Engineer: The target is a bacterial JAB1/Mov34/MPN/PAD-1 ubiquitin protease: MIIINQQQIQEIVRHSRDCLPNEGCGLLGGIWAGECKMVKKVYLMRNIDESPEHFSMDAREQFAAVADMRKNGWNLLGNFHSHPATPSRPSLEDVRLAFDPSLSYLILSLLQPDCPVLNSFLICSNDVKKEKMIHSEWVPYG

The starting design is a 66-residue minibinder: MIDKEKLREFLYFLQHSSRRLKEIIERLEEGSESGSLSEKEEEELIEEARTIIEVAKQFYEELISQ

The two are predicted to dock like this:
């Protein structure tokens, strides 16, 4: 399962809306707590494909995000991208690119821009499972 | 011993950048044959491919440095 807070969700939504009509994308960094993935930071990324149907992230930006994760004691937990015109479900390309069944693949649908839908998926070969998402509230004290 | 998280991060990068490199190569081949790319556009694609390779080397060096 993956734990993400409301502020992190709003970062994903706002970034993805700002990328319209193209896909938005980024990386998720954080920690393992047993079988849970706890998102500590969302790394908002530029889609260098500039496409409404696929995405690529800049190589230097990817390295910088991973370096920041390492500096903070975090690991790569997954990625996210948006679907401007389709539901929150992995495409065939999304499934083909997934190599690690432990990573979370978040997909934000902006099919209805005023009603965004965010789901997380686990992908093992051709087997796609919806991952349980737990929305945590941020607490200022500790 | 190889750090499993650094390996995961490196393999993630390699998987996604392989797709981008293939796209770059295809564009360079088609653009060269059709003349649809300017010299500047061609140079930018070549530089992107070089950057991907350089970053892959940086990931590899960090993987083996510990």
């Amino acid at each position: 399962m993956i734990i993400i807070n409301q502020q992190q969700i709003q970062e994903i939504v706002r970034h993805s809306r700002d990328c319209l009509p193209n896909e938005g994308c980024g990386l998720l960094g954080g920690i393992w707590a047993g079988e849970c993935k706890m998102v500590k930071k969302v790394y908002l990324m530029r889609n260098i494909d500039e496409s409404p149907e696929h995405f690529s992230m800049d190589a230097r930006e990817q390295f910088a995000a991973v370096a920041d994760m390492r500096k903070n004691g975090w690991n790569l937990l997954g990625n996210f991208h948006s679907h401007p015109a389709t539901p929150s479900r992995p495409s065939l390309e999304d499934v083909r690119l997934a190599f690690d069944p432990s990573l979370s693949y978040l997909i934000l649908s902006l099919l209805q821009p005023d009603c965004p839908v965010l789901n997380s998926f686990l992908i093992c070969s051709n087997d796609v499972k919806k991952e349980k998402m737990i929305h945590s509230e941020w607490v200022p004290y500790g | 011993m190889i750090d499993k998280e650094k390996l995961r991060e490196f393999l993630y990068f390699l998987q996604h950048s392989s797709r981008r490199l293939k796209e770059i190569i295809e564009r360079l081949e088609e653009g060269s044959e059709s003349g649809s790319l300017s010299e500047k556009e061609e140079e930018e694609l070549i530089e992107e491919a070089r950057t991907i390779i350089e970053v892959a080397k940086q990931f590899y060096e960090e993987l083996i440095s510990q």

How does it sit?

Analyst: Its first helix runs past target Leu27, Met57, Leu97 and Phe99 toward acidic Asp49 and Glu93. Its second lies against the target helix bearing Phe63. All structures and binding effects here, however plausible, are only predictions. Each variant is compared with the template, the best design so far.

Engineer: Is predicted binding worse or better with R8H, E9P, L11Y and Q58E? The original residues touch target Asp100 and Leu103, Val66 and Arg70, Phe99, and Phe63, respectively.

Analyst: Much worse. The salt bridges to target Asp100 and Arg70 disappear, and proline probably disturbs the helix, though no mutation can be singled out.

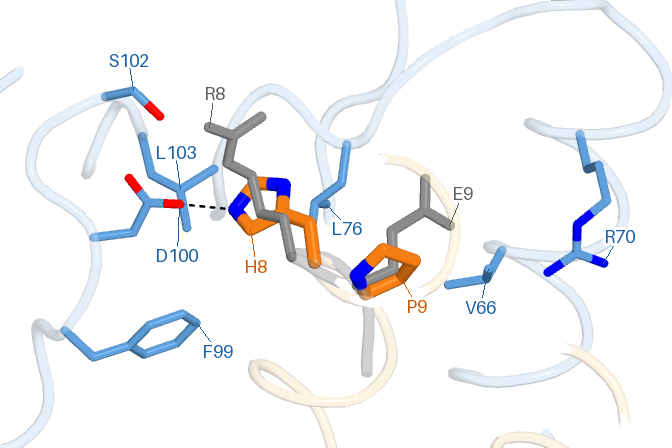
R8H and E9P near target Asp100 and Arg70, with old side chains gray, new ones orange and target residues blue. Throughout, dashed lines are the polar contacts of just the one model drawn; the discussion ignores those that don't recur across predictions.

Engineer: Binder Val55 rests on target Ala59, Arg60 and Phe63. Should I expect V55A to leave binding intact, or change it?

Analyst: Expect a large change for the worse, with no reliable pose. Alanine is probably too small to fill that space.

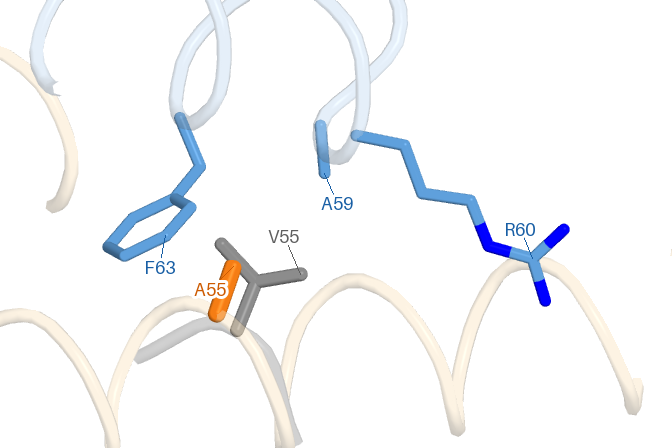
V55A beside target Ala59, Arg60 and Phe63.

Engineer: Do Y12L, R20F, E23Y and F59S weaken binding? Binder Tyr12 sits among target Leu27, Met57, Leu76 and Phe99, hydrogen-bonding to Asn79. Binder Arg20 pairs with target Asp49, position 23 lies near it, and binder Phe59 touches target Phe63 and Val66.

Analyst: Yes, severely in the prediction, which finds no dependable arrangement. Removing two packing rings and a salt bridge could all contribute.

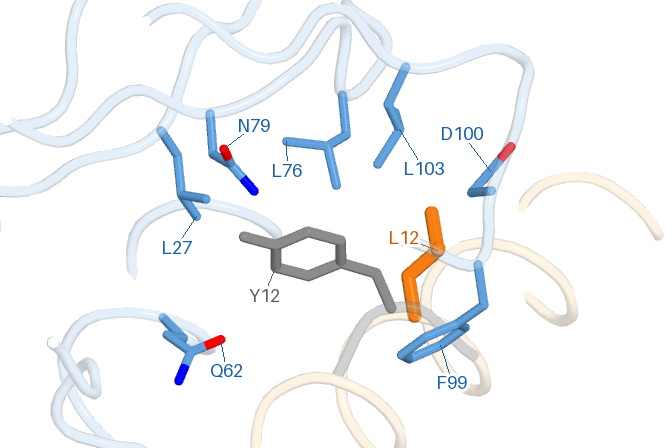
Y12L among target Leu27, Leu76 and Phe99.

Engineer: Characterise the outcome of E9Q. The glutamate touches target Val66 and forms a salt bridge with Arg70.

Analyst: Improved predicted binding, so this becomes the template. Glutamine keeps the Val66 contact and hydrogen-bonds to Arg70, while binder Glu5 gains a hydrogen bond to target Leu76's backbone. A neutral group may suit Val66's nonpolar surroundings better.

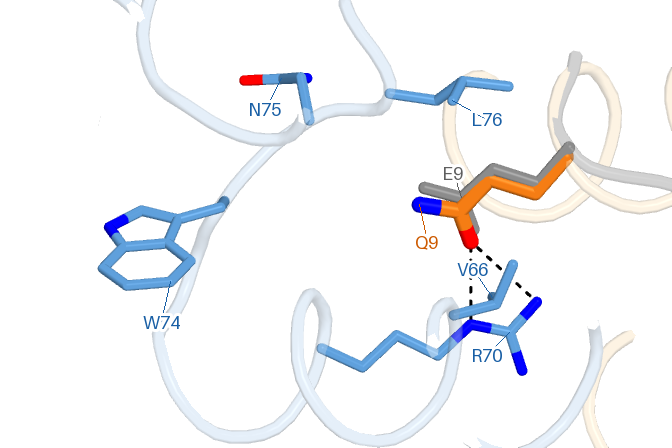
E9Q beside target Val66 and Arg70.

Engineer: Where does a variant with E5K, Y12R, E48D and T51S stand? The old residues meet target Asn75 and Leu76, the Leu27 pocket, Ile48 faintly, and Arg60, respectively.

Analyst: Far behind the template computationally, without a trustworthy pose. A charge in that nonpolar pocket is a plausible but unisolated cause.

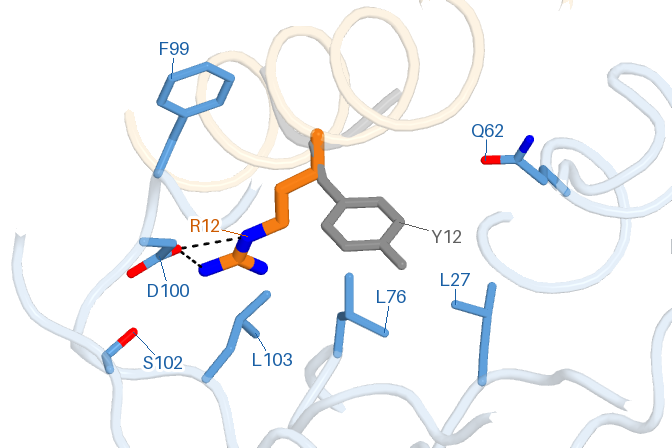
Y12R near target Leu27, Leu76 and Phe99.

Engineer: Binder Lys4 has no lasting target contact. Is binding worse or better with K4P?

Analyst: Neither; predicted binding is about the same. Proline makes no steady contact either, and is probably tolerated so near the helix's start.

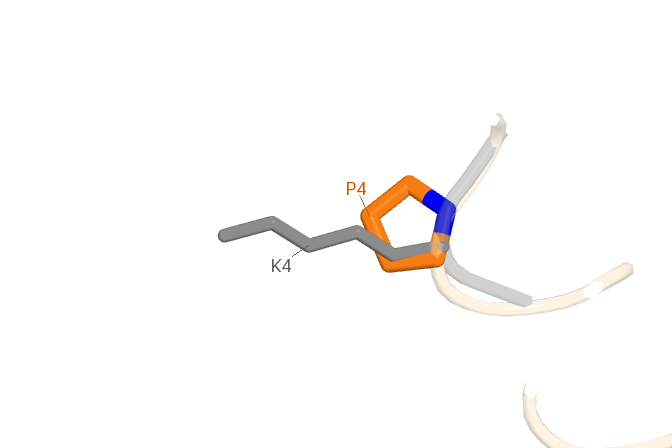
K4P, with no target residue close enough to draw.

Engineer: Should I expect R19F, R20K, E23R and F59H to change binding? Binder Arg19 bonds to target Asp49, Phe55 and Ser56. Positions 20 and 23 also face Asp49, and 59 touches target Phe63 and Val66.

Analyst: Yes, expect it to worsen. Binder Lys20 keeps its salt bridge and Arg23 adds bridges to target Asp49 and Glu93. But Phe19 loses the polar bonds and His59 loses target Val66, which may outweigh those gains.

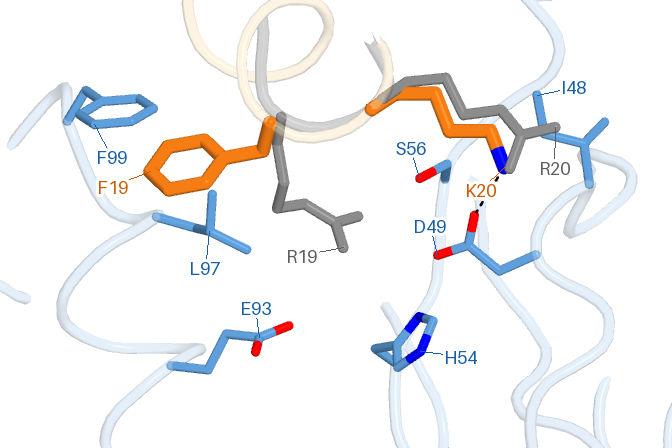
R19F and R20K near target Asp49, Ser56 and Leu97.

Engineer: Does R19K alone, replacing that same well-bonded arginine, weaken binding?

Analyst: No, predicted binding looks unaffected, and the template stays. Lysine keeps the hydrogen bonds to target Ser56 and Phe55's backbone and pairs with Glu93 instead of Asp49, apparently an adequate substitute.

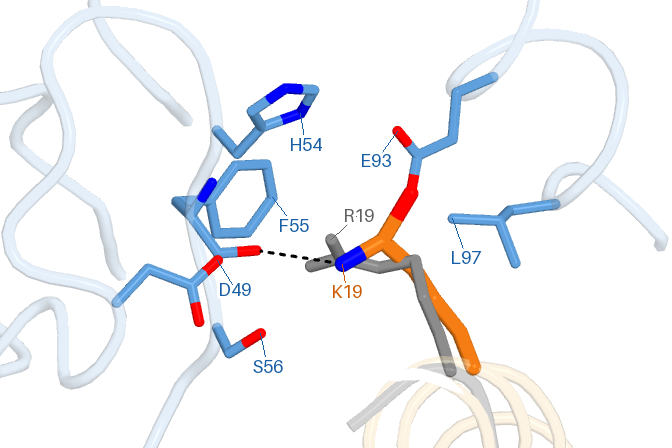
R19K among target Asp49, Ser56 and Glu93.

Engineer: Characterise K6E, Y12D, R20I and E62T. The old residues contact target Arg70, the Leu27 pocket, Asp49, and Phe63 and Arg70, respectively.

Analyst: Heavily impaired predicted binding, with no convincing pose. Burying aspartate and removing two salt bridges could each be costly.

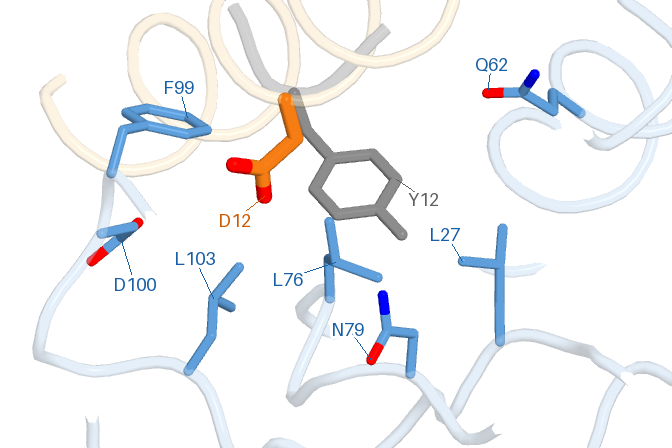
Y12D laid onto the earlier design's pose, near target Leu27, Leu76 and Phe99.

Engineer: Where do R19I, R20K, F59Y and E62A leave us? Both arginines pair with target Asp49. The other two residues touch target Phe63, with the glutamate also bridging to Arg70.

Analyst: Far behind in the prediction, which settles on no clear pose. Isoleucine and alanine cannot supply the old polar bonds, a possible explanation.

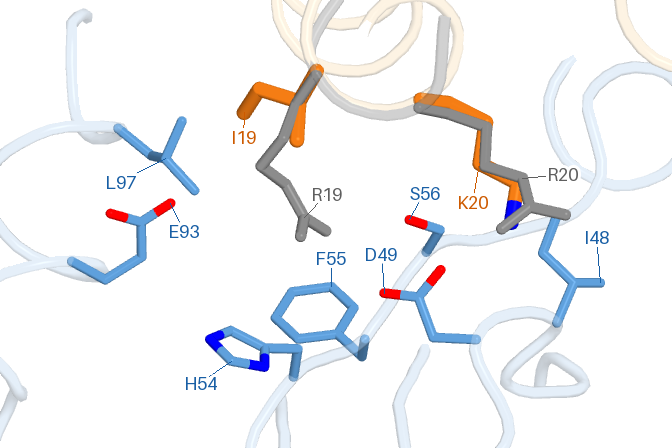
R19I and R20K laid onto the earlier design's pose, near target Asp49 and Ser56.

Engineer: Is binding worse or better with L11V, Y12F, Q15V and R19K? Binder Leu11 and Gln15 touch target Phe99, the latter also Leu97. Position 12 fills the pocket and bonds to target Asn79, and 19 pairs with Asp49.

Analyst: Better, as modelled, and all four enter the template. Binder Phe12 fills the pocket without the hydrogen bond, both valines touch target Phe99, and binder Lys19 pairs with target Asp49. Binder His16 gains target Phe55. A less polar face plausibly suits this hydrophobic patch, but the credit cannot be divided.

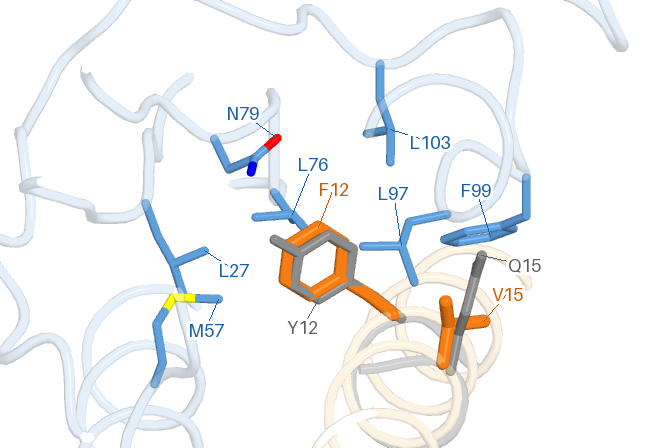
Y12F and Q15V against target Leu27, Leu97 and Phe99.

Engineer: Should I expect E23R, E48D, T51S and F59A to leave binding intact? The old residues neighbour target Asp49 and Glu93, Ile48, Arg60, and Phe63 and Val66, respectively.

Analyst: No, expect a change for the worse. Binder Arg23 pairs with target Glu93, but binder Lys19 loses target Asp49 and Ser56. Binder Ala59 loses target Val66, and binder Asp48 approaches target Asp58, a like charge. Any of these could matter.

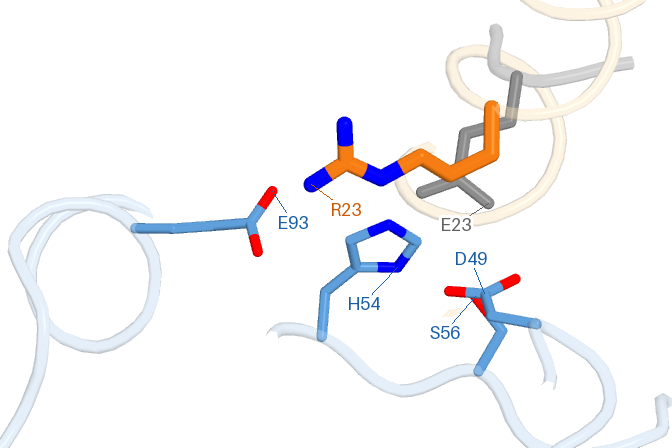
E23R near target His54 and Glu93.

Engineer: Binder Glu23 sits near the like charges of target Asp49 and Glu93. Does E23D weaken binding?

Analyst: No, the prediction barely moves. Aspartate remains near Asp49, so the electrostatics are probably similar.

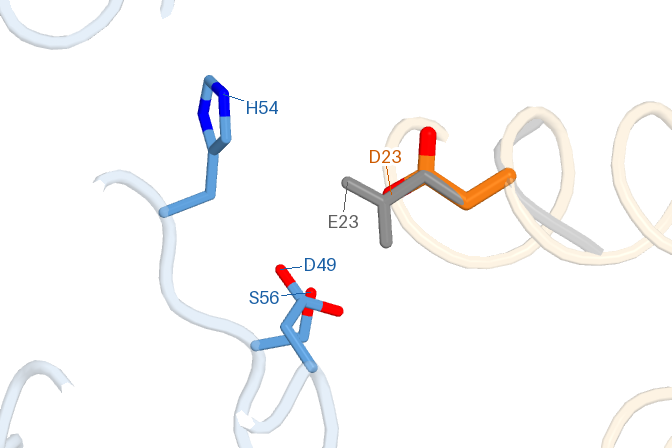
E23D near target Asp49.

Engineer: Characterise E5K, K6Q, V55Y and Q58Y. The old residues touch target Asn75 and Leu76, Arg70, the Ala59 to Phe63 stretch, and Phe63, respectively.

Analyst: Greatly impaired predicted binding. Position 5 loses its hydrogen bond to target Leu76's backbone, but most contacts persist and explain little. Tyrosine may be too bulky at 55.

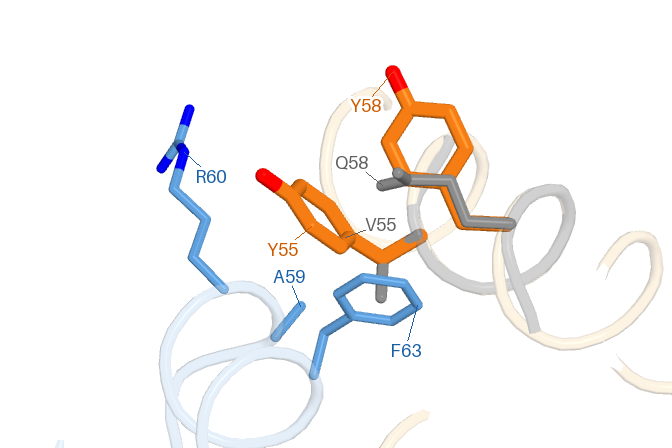
V55Y and Q58Y against target Ala59, Arg60 and Phe63.

Engineer: Binder Arg20 lies on target Ile48 and Ser56 and pairs with Asp49. Where does R20Q stand?

Analyst: Behind the template, by prediction. Glutamine hydrogen-bonds to target Met57's backbone but gives up Ile48 and the salt bridge, suggesting that reach and charge matter.

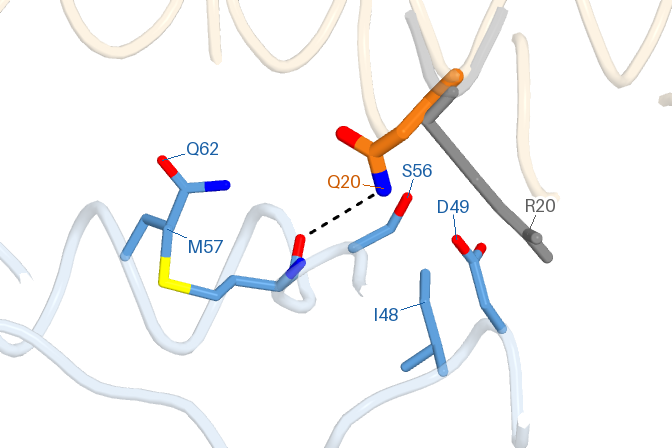
R20Q near target Ile48, Asp49 and Met57.

Engineer: Binder Phe13 rests against target Ala59 and Gln62. Is binding worse or better with F13M?

Analyst: Predicted to be worse. Methionine only grazes both, so the broad ring probably covers this surface better.

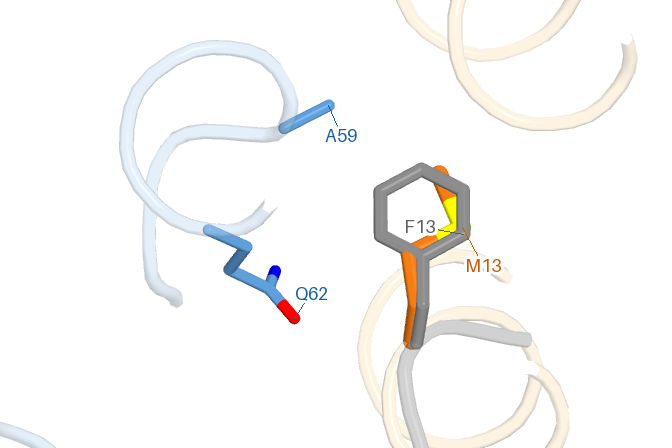
F13M beside target Ala59 and Gln62.

Engineer: Should I expect R20F alone to change binding, given the arginine's contacts with target Ile48, Asp49 and Ser56?

Analyst: Expect a large change for the worse, with no credible pose. A rigid nonpolar ring seems ill suited beside Asp49.

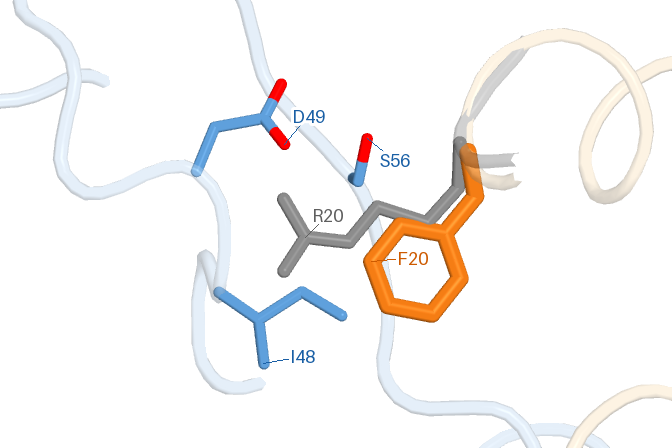
R20F laid onto the earlier design's pose, near target Ile48, Asp49 and Ser56.

Engineer: Binder Glu62 touches target Phe63 and pairs with Arg70. Does E62D weaken binding?

Analyst: No, computed binding looks unaffected. Aspartate loses Phe63 but keeps the salt bridge, perhaps the more useful contact.

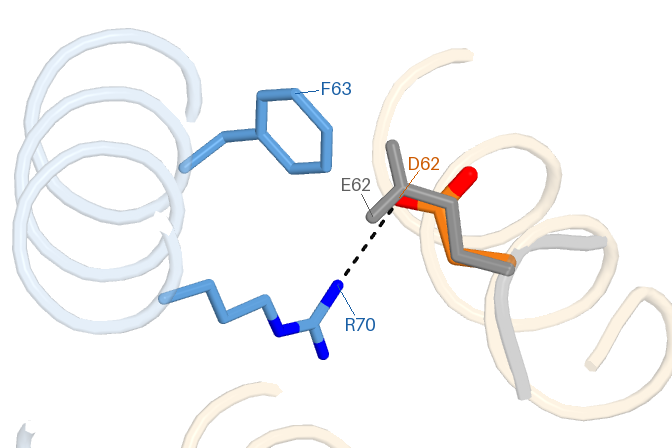
E62D near target Phe63 and Arg70.

Engineer: Characterise E23Q, at the glutamate near target Asp49 and Glu93.

Analyst: Essentially unchanged predicted binding. Glutamine hydrogen-bonds to target Asp49 and Ser56 while binder Lys19 loses its bonds to both, so the effects may cancel.

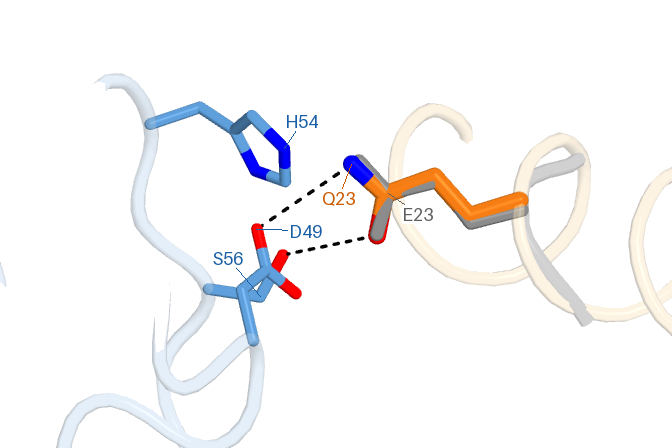
E23Q near target Asp49 and Ser56.

Engineer: Which design is best overall?

Analyst: The one carrying E9Q, L11V, Y12F, Q15V and R19K, predicted to bind far better than the start, with a confidently modelled interface: MIDKEKLRQFVFFLVHSSKRLKEIIERLEEGSESGSLSEKEEEELIEEARTIIEVAKQFYEELISQ

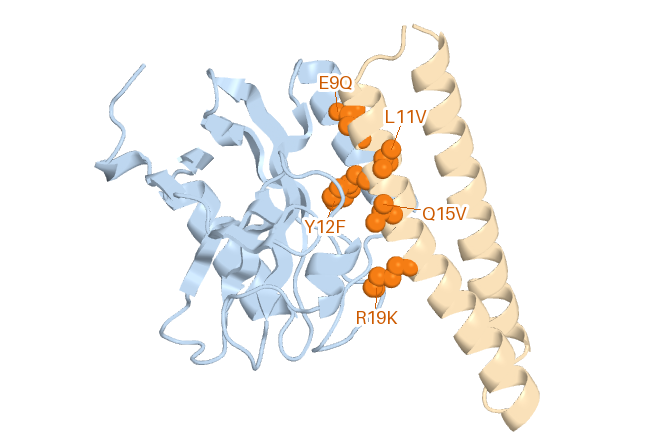
The final complex, with the target pale blue, the binder pale orange and side chains that differ from the start as orange spheres.

Engineer: What does this target want from a binder?

Analyst: The predictions favor a nonpolar centre: an aromatic ring at binder position 12 in the target's Leu27 pocket, valines at 11 and 15 against Phe99, and phenylalanine at 13 over Ala59. The evidence for 11, 12 and 15 comes only from combined mutations. Beside the target's Phe63, they favor valine at 55 and, less certainly, phenylalanine at 59.

Around that centre, they favor lysine or arginine at 19 and arginine at 20 facing target Asp49, with glutamine at 9 and probably an acid at 62 facing target Arg70. Position 23 tolerates aspartate or glutamine. They disfavor shrinking 55, removing the ring at 13 or the charge at 20, and probably placing charge at 12 or proline within the first helix's contact face.